# Editing a nanobody against a phage head closure protein

The target is the phage head closure protein from Pyruvatibacter.

Target sequence: MTQLYALRPGQLRKRLVLETPIDASDGGGGTTRSWQVATSFWGAVTPLAAGPGIDAEQPGGTVRYRVTCRHRTDIRPGHRLRNGTQTLRVDAVLDPDGTRRWTEARCHEHQP

Starting nanobody, numbered sequentially along the chain: EVQLVESGGGLVQAGGSLRLSCVASGITISNNLMAWYRQPPGNERDWVATIYGSGAQYADSVKGRFTVSRDNAKNTLYLQMNSLEPEDTATYYCWDPDNDIWGQGTLVTVSS

Predicted complex (target, then binder):
């Protein structure tokens, strides 16, 4: 069940850039990856609480985010979302209330 | 302690199949978002598949060949890999983003 869904369109205030990977075979079983800008869109970026057993103060940890936007089908796991200098890797894409009004991307950012 | 342990890797001929397992201890993964990643030799970790709720998502390069699943009674995540190609050679990792835990990895080598 979706928790109270209070997000309104006016709360989508971050301009996010969708980037998609382009992989080329290097002929030896590996790939060379680059990133291509696909589009940009308005969304909300919300940090997720650390799960049990995670030490949020530990350097090099992973911070997770929920990114919410109007319904769309072009965001997929393995893509990147840029929020200014912040780069978020998409892990899953959900319809948070089942109504096809919203898209939620579950993302992570690895802290340096 | 909280651990994810991958197994089932090995050497297989092109066209063959392997089933990878990721056994969780110290946490319950039954309803969590879980993912498989792979790291080809000399490359970054690449997303392979995600399982969440009742759904699954796959990278284009493995779609139709790989299937992610889980066995809640055994607290285990699986990756069934069919029609393996040399480009699938990599160390395969399972990941629990909620707890920010990676497994140690299991090596898959696909020979031509």
């Amino acid at each position: 069940m979706t928790q109270l869904y209070a997000l309104r369109p006016g709360q989508l205030r971050k301009r996010l850039v969708l980037e998609t990977p382009i992989d080329a075979s290097d002929g030896g079983g590996g790939t060379t990856r680059s990133w291509q800008v696909a589009t940009s869109f308005w969304g909300a970026v919300t940090p997720l609480a650390a799960g049990p057993g995670i030490d949020a103060e530990q350097p090099g940890g992973t911070v997770r985010y929920r990114v919410t936007c109007r319904h769309r089908t072009d965001i997929r796991p393995g893509h990147r979302l840029r929020n200014g200098t912040q780069t978020l890797r998409v892990d899953a894409v959900l319809d948070p209330d089942g109504t096809r009004r919203w898209t939620e991307a579950r993302c992570h950012e690895h802290q340096p | 302690e909280v651990q994810l342990v991958e197994s089932g890797g090995g050497l297989v001929q092109a066209g063959g199949s392997l089933r990878l397992s990721c056994v969780a201890s110290g946490i319950t993964i039954s309803n969590n978002l879980m993912a498989w990643y792979r790291q080809p030799p000399g490359n970054e970790r690449d997303w392979v598949a995600t399982i969440y709720g009742s759904g699954a998502q796959y990278a284009d390069s493995v779609k139709g060949r790989f299937t992610v699943s889980r066995d809640n009674a055994k607290n285990t995540l699986y990756l069934q890999m069919n029609s393996l190609e040399p480009e699938d050679t990599a160390t395969y990792y399972c990941w629990d983003p909620d707890n920010d835990i990676w497994g140690q990895g299991t090596l898959v080598t696909v020979s031509s």

All structures and binding effects here are computed by a model rather than measured.

1. What happens to binding if we go with D100N? It is predicted to improve greatly. The starting binder has no reliable pose, but now N100, in its CDR3 loop, hydrogen bonds to the backbone of target T62 and rests against T62 and R64. Asparagine is neutral and can donate a hydrogen bond, which may suit this spot better than aspartate's charge. This becomes the working design.

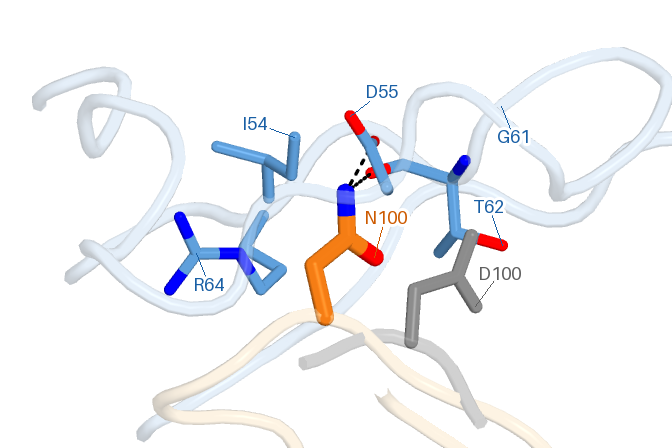
D100N near target T62 and R64, with the old side chain in gray, the new one in orange and target residues in blue. Here and below, any dashes link polar atoms that lie close in one sampled model; a bond that most other predictions lack is treated as absent in the text.

2. Does the nanobody bind better with Q57E and N100D? No, it is predicted to bind far worse. Binder Q57 lies against target P77, and N100 against target T62 and R64, but the variant cannot be placed reliably. Undoing round 1 is a likely cause, though Q57E may contribute. Neither edit stays.

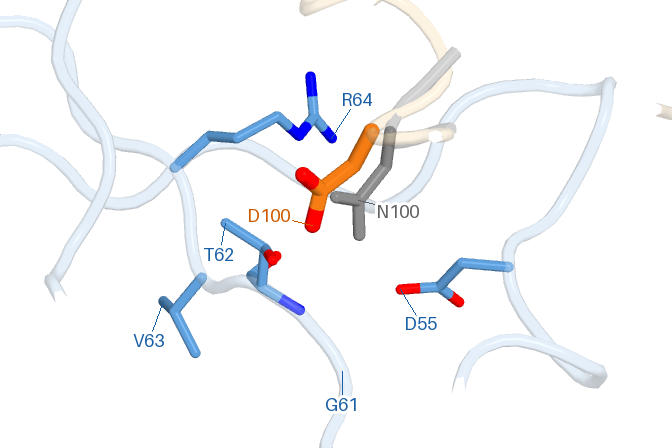
N100D laid onto the earlier pose, near target T62 and R64.

3. Which bin fits A56T with P97I: stronger binder, weaker binder or no change? A much stronger binder, by prediction. Binder position 56 has no lasting contact before or after, and position 97 keeps its backbone hydrogen bond to target R64. Elsewhere, binder Q57 gains a bond to the backbone of target V93, and binder W95 trades a hydrogen bond for packing at target D91, while contacts with target R89 and H108 are lost. Removing a rigid proline may let CDR3 settle differently, but neither edit is tested alone. Both join the working design.

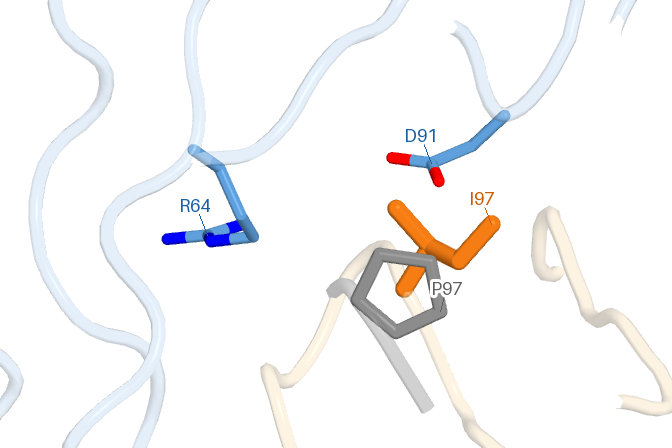
P97I beside target R64 and D91.

4. Is the N99Y variant a stronger binder than the working design, or a weaker one? Neither; its modelled binding is about the same. Binder N99 rests on target P52, whereas tyrosine only grazes target D55, so the large ring seems to find little useful surface. N99 stays.

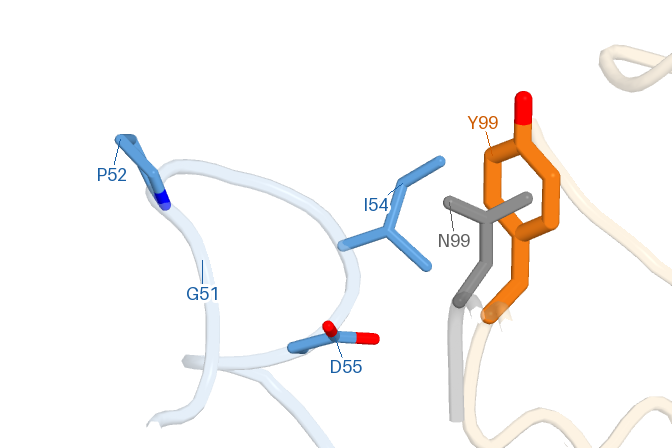
N99Y near target P52 and D55.

5. How do N100S and I101V affect the bound state? It is predicted to be stabilised. The smaller serine still touches target R64 but gives up the bond to target T62, and valine loses a faint contact with target P52. These losses do not explain the gain, which may arise elsewhere. Binder L33 moves from target A92 to L94, binder Y52 settles onto A92, and binder E44 bonds to target W35, although binder Q57 releases target V93. Both edits are carried forward.

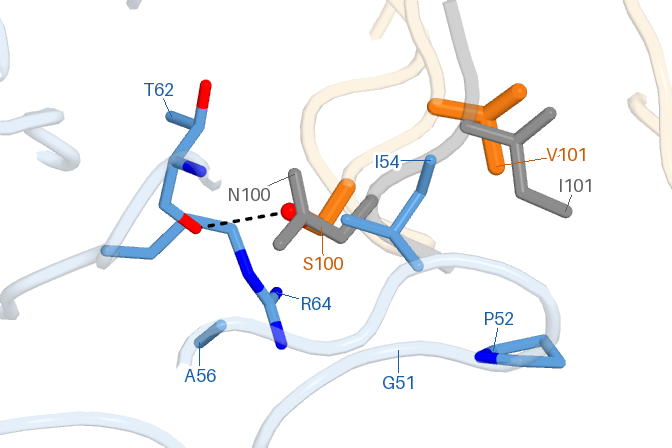
N100S and I101V near target P52, T62 and R64.

6. What happens to binding with N99A and S100D? It gets much weaker in the prediction. Alanine only brushes target G51, P52 and G53, where asparagine sat against P52. Aspartate adds a salt bridge to target R64, yet the round 5 gains at binder L33, E44 and Y52 disappear. An attractive charge pair apparently cannot make up for that, and both edits are dropped.

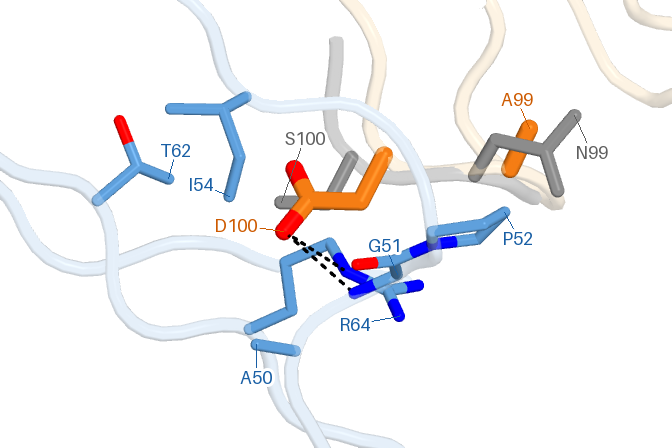
N99A and S100D near target G51, P52 and R64.

7. Does T50N make the nanobody bind better? No, predicted binding is far worse. In CDR2, binder T50 hydrogen bonds to the backbone of target D91, while the longer asparagine bonds to that of V93. The pose shifts, and binder Y37 and E44 lose touch with target H108 and W35 respectively. Threonine's short reach probably keeps the surfaces aligned, and it stays.

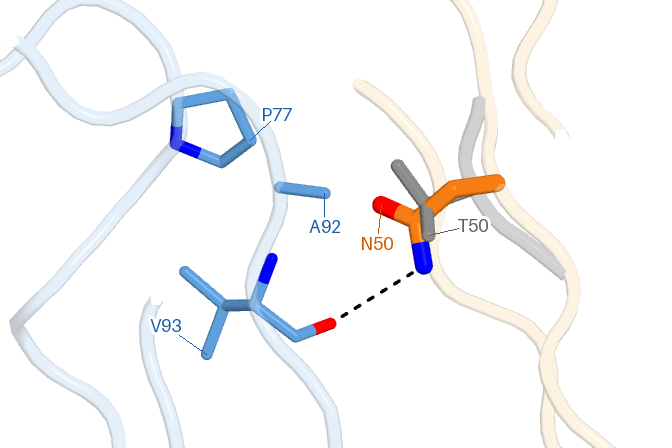
T50N near target A92 and V93, with the old binder laid onto the new pose.

8. Stronger, weaker or unchanged: where do I97L and D98S put the binder? Much weaker, as modelled. Leucine keeps isoleucine's contacts, and both positions hold their backbone bonds to target R64. Serine, however, loses the salt bridge to target R106, and binder Y52 lets go of target A92 and V93. The missing charge is a plausible cause, though leucine's shape could also matter. Neither edit is kept.

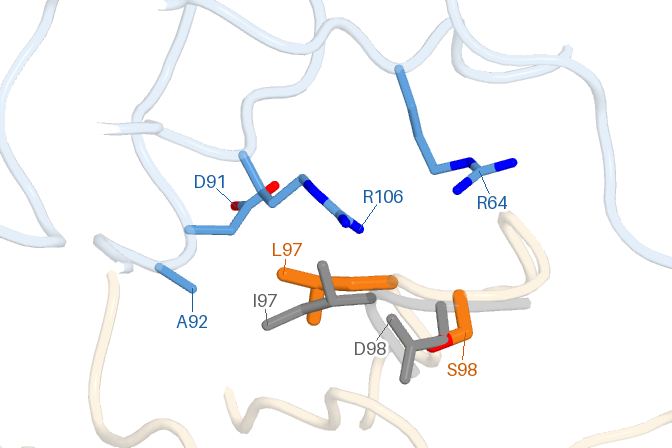
I97L and D98S beside target R64, D91 and R106.

9. Which better describes the N99D and S100D variant, a stronger binder or a weaker one? A far weaker one, by prediction. Binder D99 still rests on target P52, and D100 adds a salt bridge to target R64, a hydrogen bond to T62 and packing against I54. As in round 6, local gains come with lost contacts at binder L33, E44 and Y52. The working design stands.

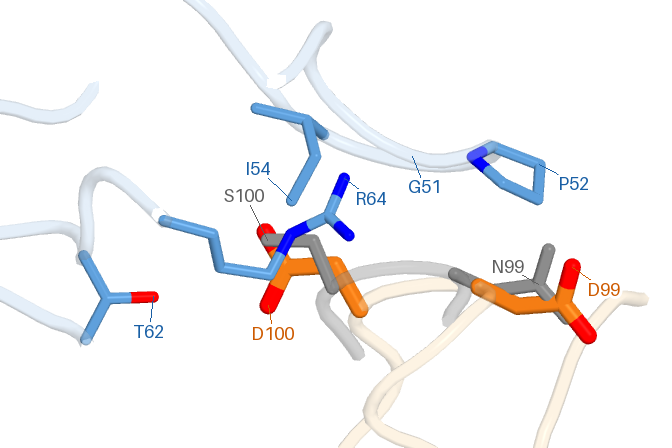
N99D and S100D near target P52, I54, T62 and R64.

10. What is the impact of D98E on the bound state? It is essentially unaltered in the model. Glutamate preserves the backbone bond to target R64 and the salt bridge to target R106, suggesting that charge matters more here than length. D98 stays.

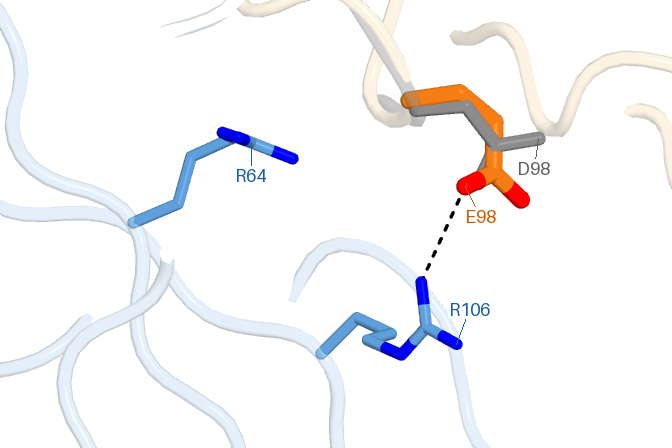
D98E beside target R64 and R106.

11. What happens if we go with I97N and S100D? Binding is expected to weaken sharply. Binder position 97 trades packing against target D91 for a hydrogen bond to R106, while position 100 leaves target R64. The pose moves, shedding contacts with target W35, A92 and H108. Either edit could be responsible, and both are discarded.

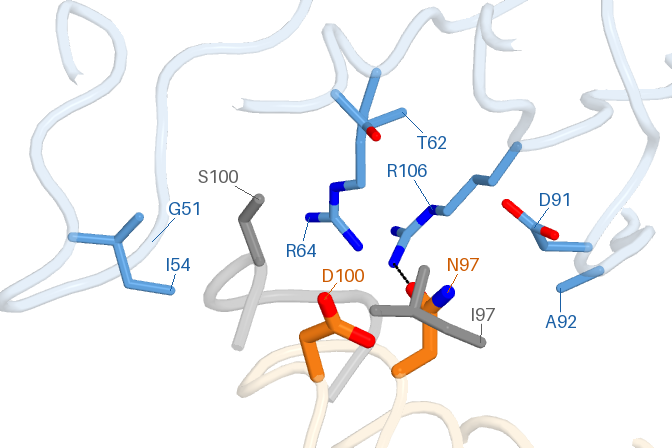
I97N and S100D near target R64, D91 and R106.

12. Is binding better with L33H and S100R? No, it is predicted to be far worse. Binder L33, in CDR1, lies against target L94 and S100 against target R64, but the variant has no dependable pose. Histidine may spoil a hydrophobic contact, or arginine may repel R64. Neither is adopted.

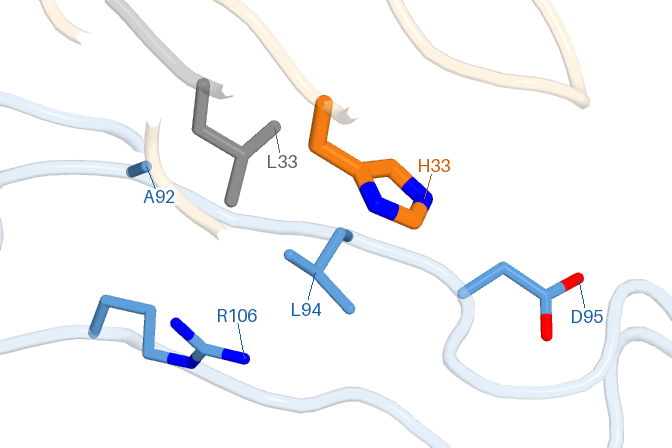
L33H near target A92 and L94.

13. Do L33R and S100P give a stronger binder, a weaker binder or no change? A much weaker binder, the model predicts. Again no trustworthy pose emerges, so there are no new contacts to read. A charge facing target L94 could be costly, as could proline's constraint on the loop beside target R64. Both edits are dropped.

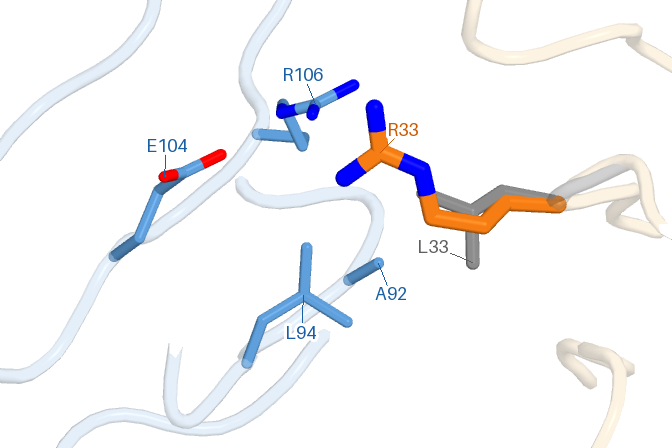
L33R laid onto the earlier pose, near target A92, L94 and R106.

14. With Y52N and S100D, is the binder stronger or weaker than the working design? Far weaker, as computed. Binder Y52 covers target A92 and L94 and bonds to the backbone of V93, whereas the small asparagine scarcely reaches L94. Aspartate pairs with target R64, but contacts with target W35, G78 and H108 go. The effects cannot be separated, and neither edit stays.

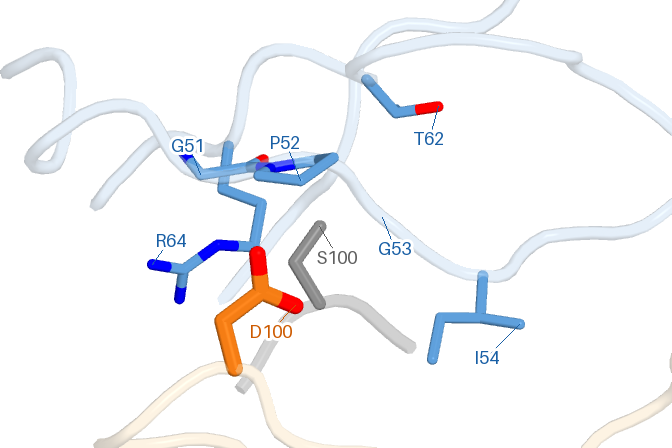
S100D near target I54, T62 and R64.

15. How does the bound state respond to N99F and S100Y? It is predicted to be strongly destabilised. Binder F99 adds a backbone bond to target G53, and Y100 spreads from target R64 onto I54 and T62. But the pose shifts, breaking contacts with target H108 and W35. Fitting the bulky rings may pull the framework out of place, and both are set aside.

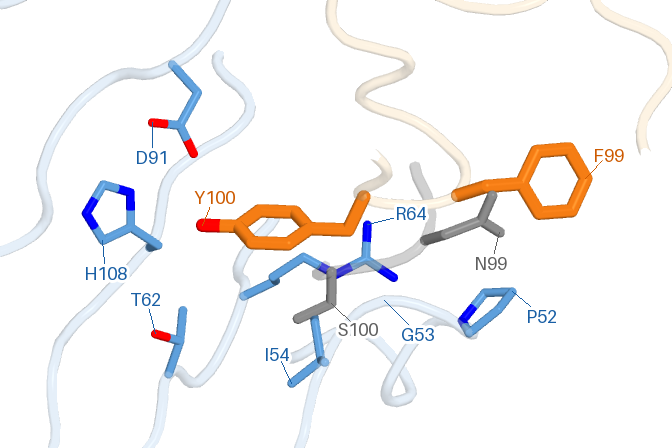
N99F and S100Y near target P52, G53, I54 and R64.

16. What does Y52F do to binding? Predicted binding gets weaker. Phenylalanine lacks only tyrosine's hydroxyl, yet it loses both the bond to target V93 and the packing against A92, and merely skims L94. The hydroxyl appears to hold the ring in position. Y52 stays.

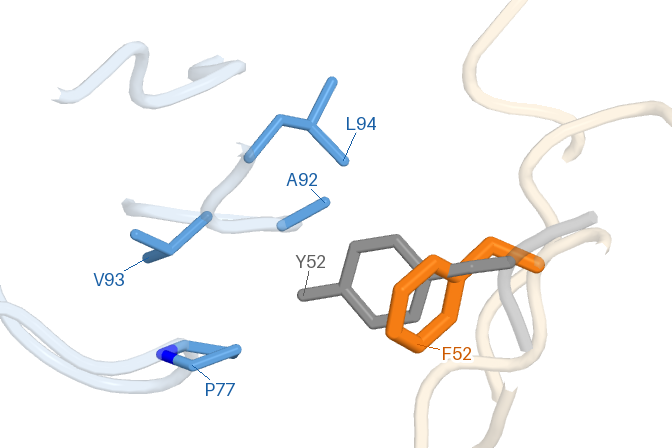
Y52F beside target A92, V93 and L94.

17. Does the nanobody bind better with D98R? No, far worse in the prediction. The backbone bond to target R64 survives, but the salt bridge to target R106 is gone, and binder Y52 slips off target A92 and V93. Together with rounds 8 and 10, this suggests that a position near these arginines needs a negative charge. D98 stays.

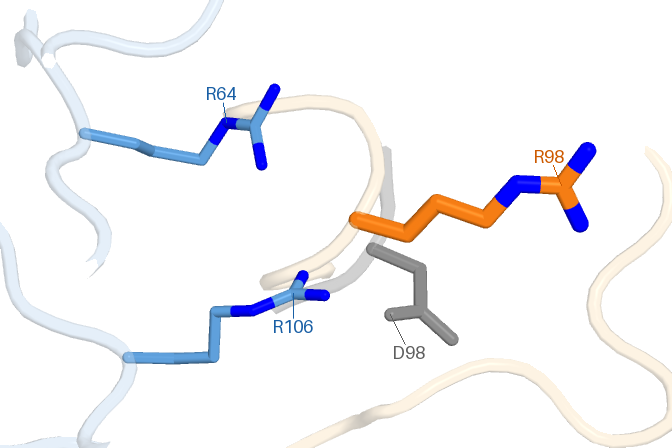
D98R beside target R64 and R106.

The best design overall comes from round 5. It carries A56T, P97I, D100S and I101V, has a confidently modelled interface, and is predicted to bind far better than the start.

Final sequence: EVQLVESGGGLVQAGGSLRLSCVASGITISNNLMAWYRQPPGNERDWVATIYGSGTQYADSVKGRFTVSRDNAKNTLYLQMNSLEPEDTATYYCWDIDNSVWGQGTLVTVSS

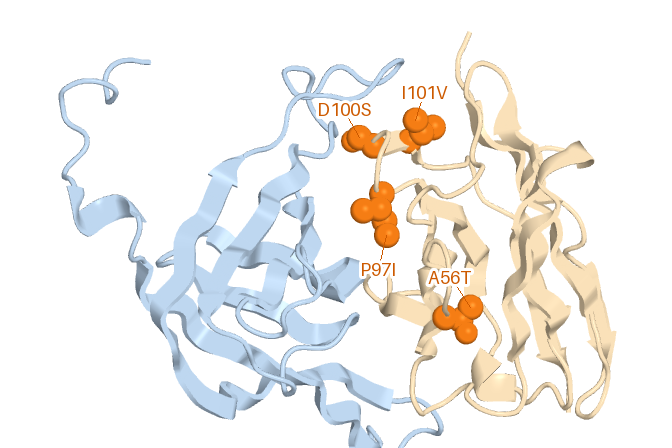
The final complex, with the target in pale blue, the binder in pale orange and side chains that differ from the start as orange spheres.

The predictions favor a binder that fits closely along the target strand from D91 to L94. That means a hydrophobic leucine at binder position 33, a short hydrogen-bonding threonine at 50 and a tyrosine, hydroxyl included, at 52. Binder Y37, W95 and W102 gather around target H108, while binder E44, D46 and D60 pair with target R89, R33 and R76 respectively, though no round edits these residues.

In the binder's CDR3, they favor backbone bonds to target R64 from positions 97 and 98, probably isoleucine at 97, and either acidic residue at 98 to meet target R106. Position 99 tolerates tyrosine, while 100 does best small and neutral. They argue against aspartate at 100, a positive charge at 98, and edits that gain local contacts at the expense of the wider fit.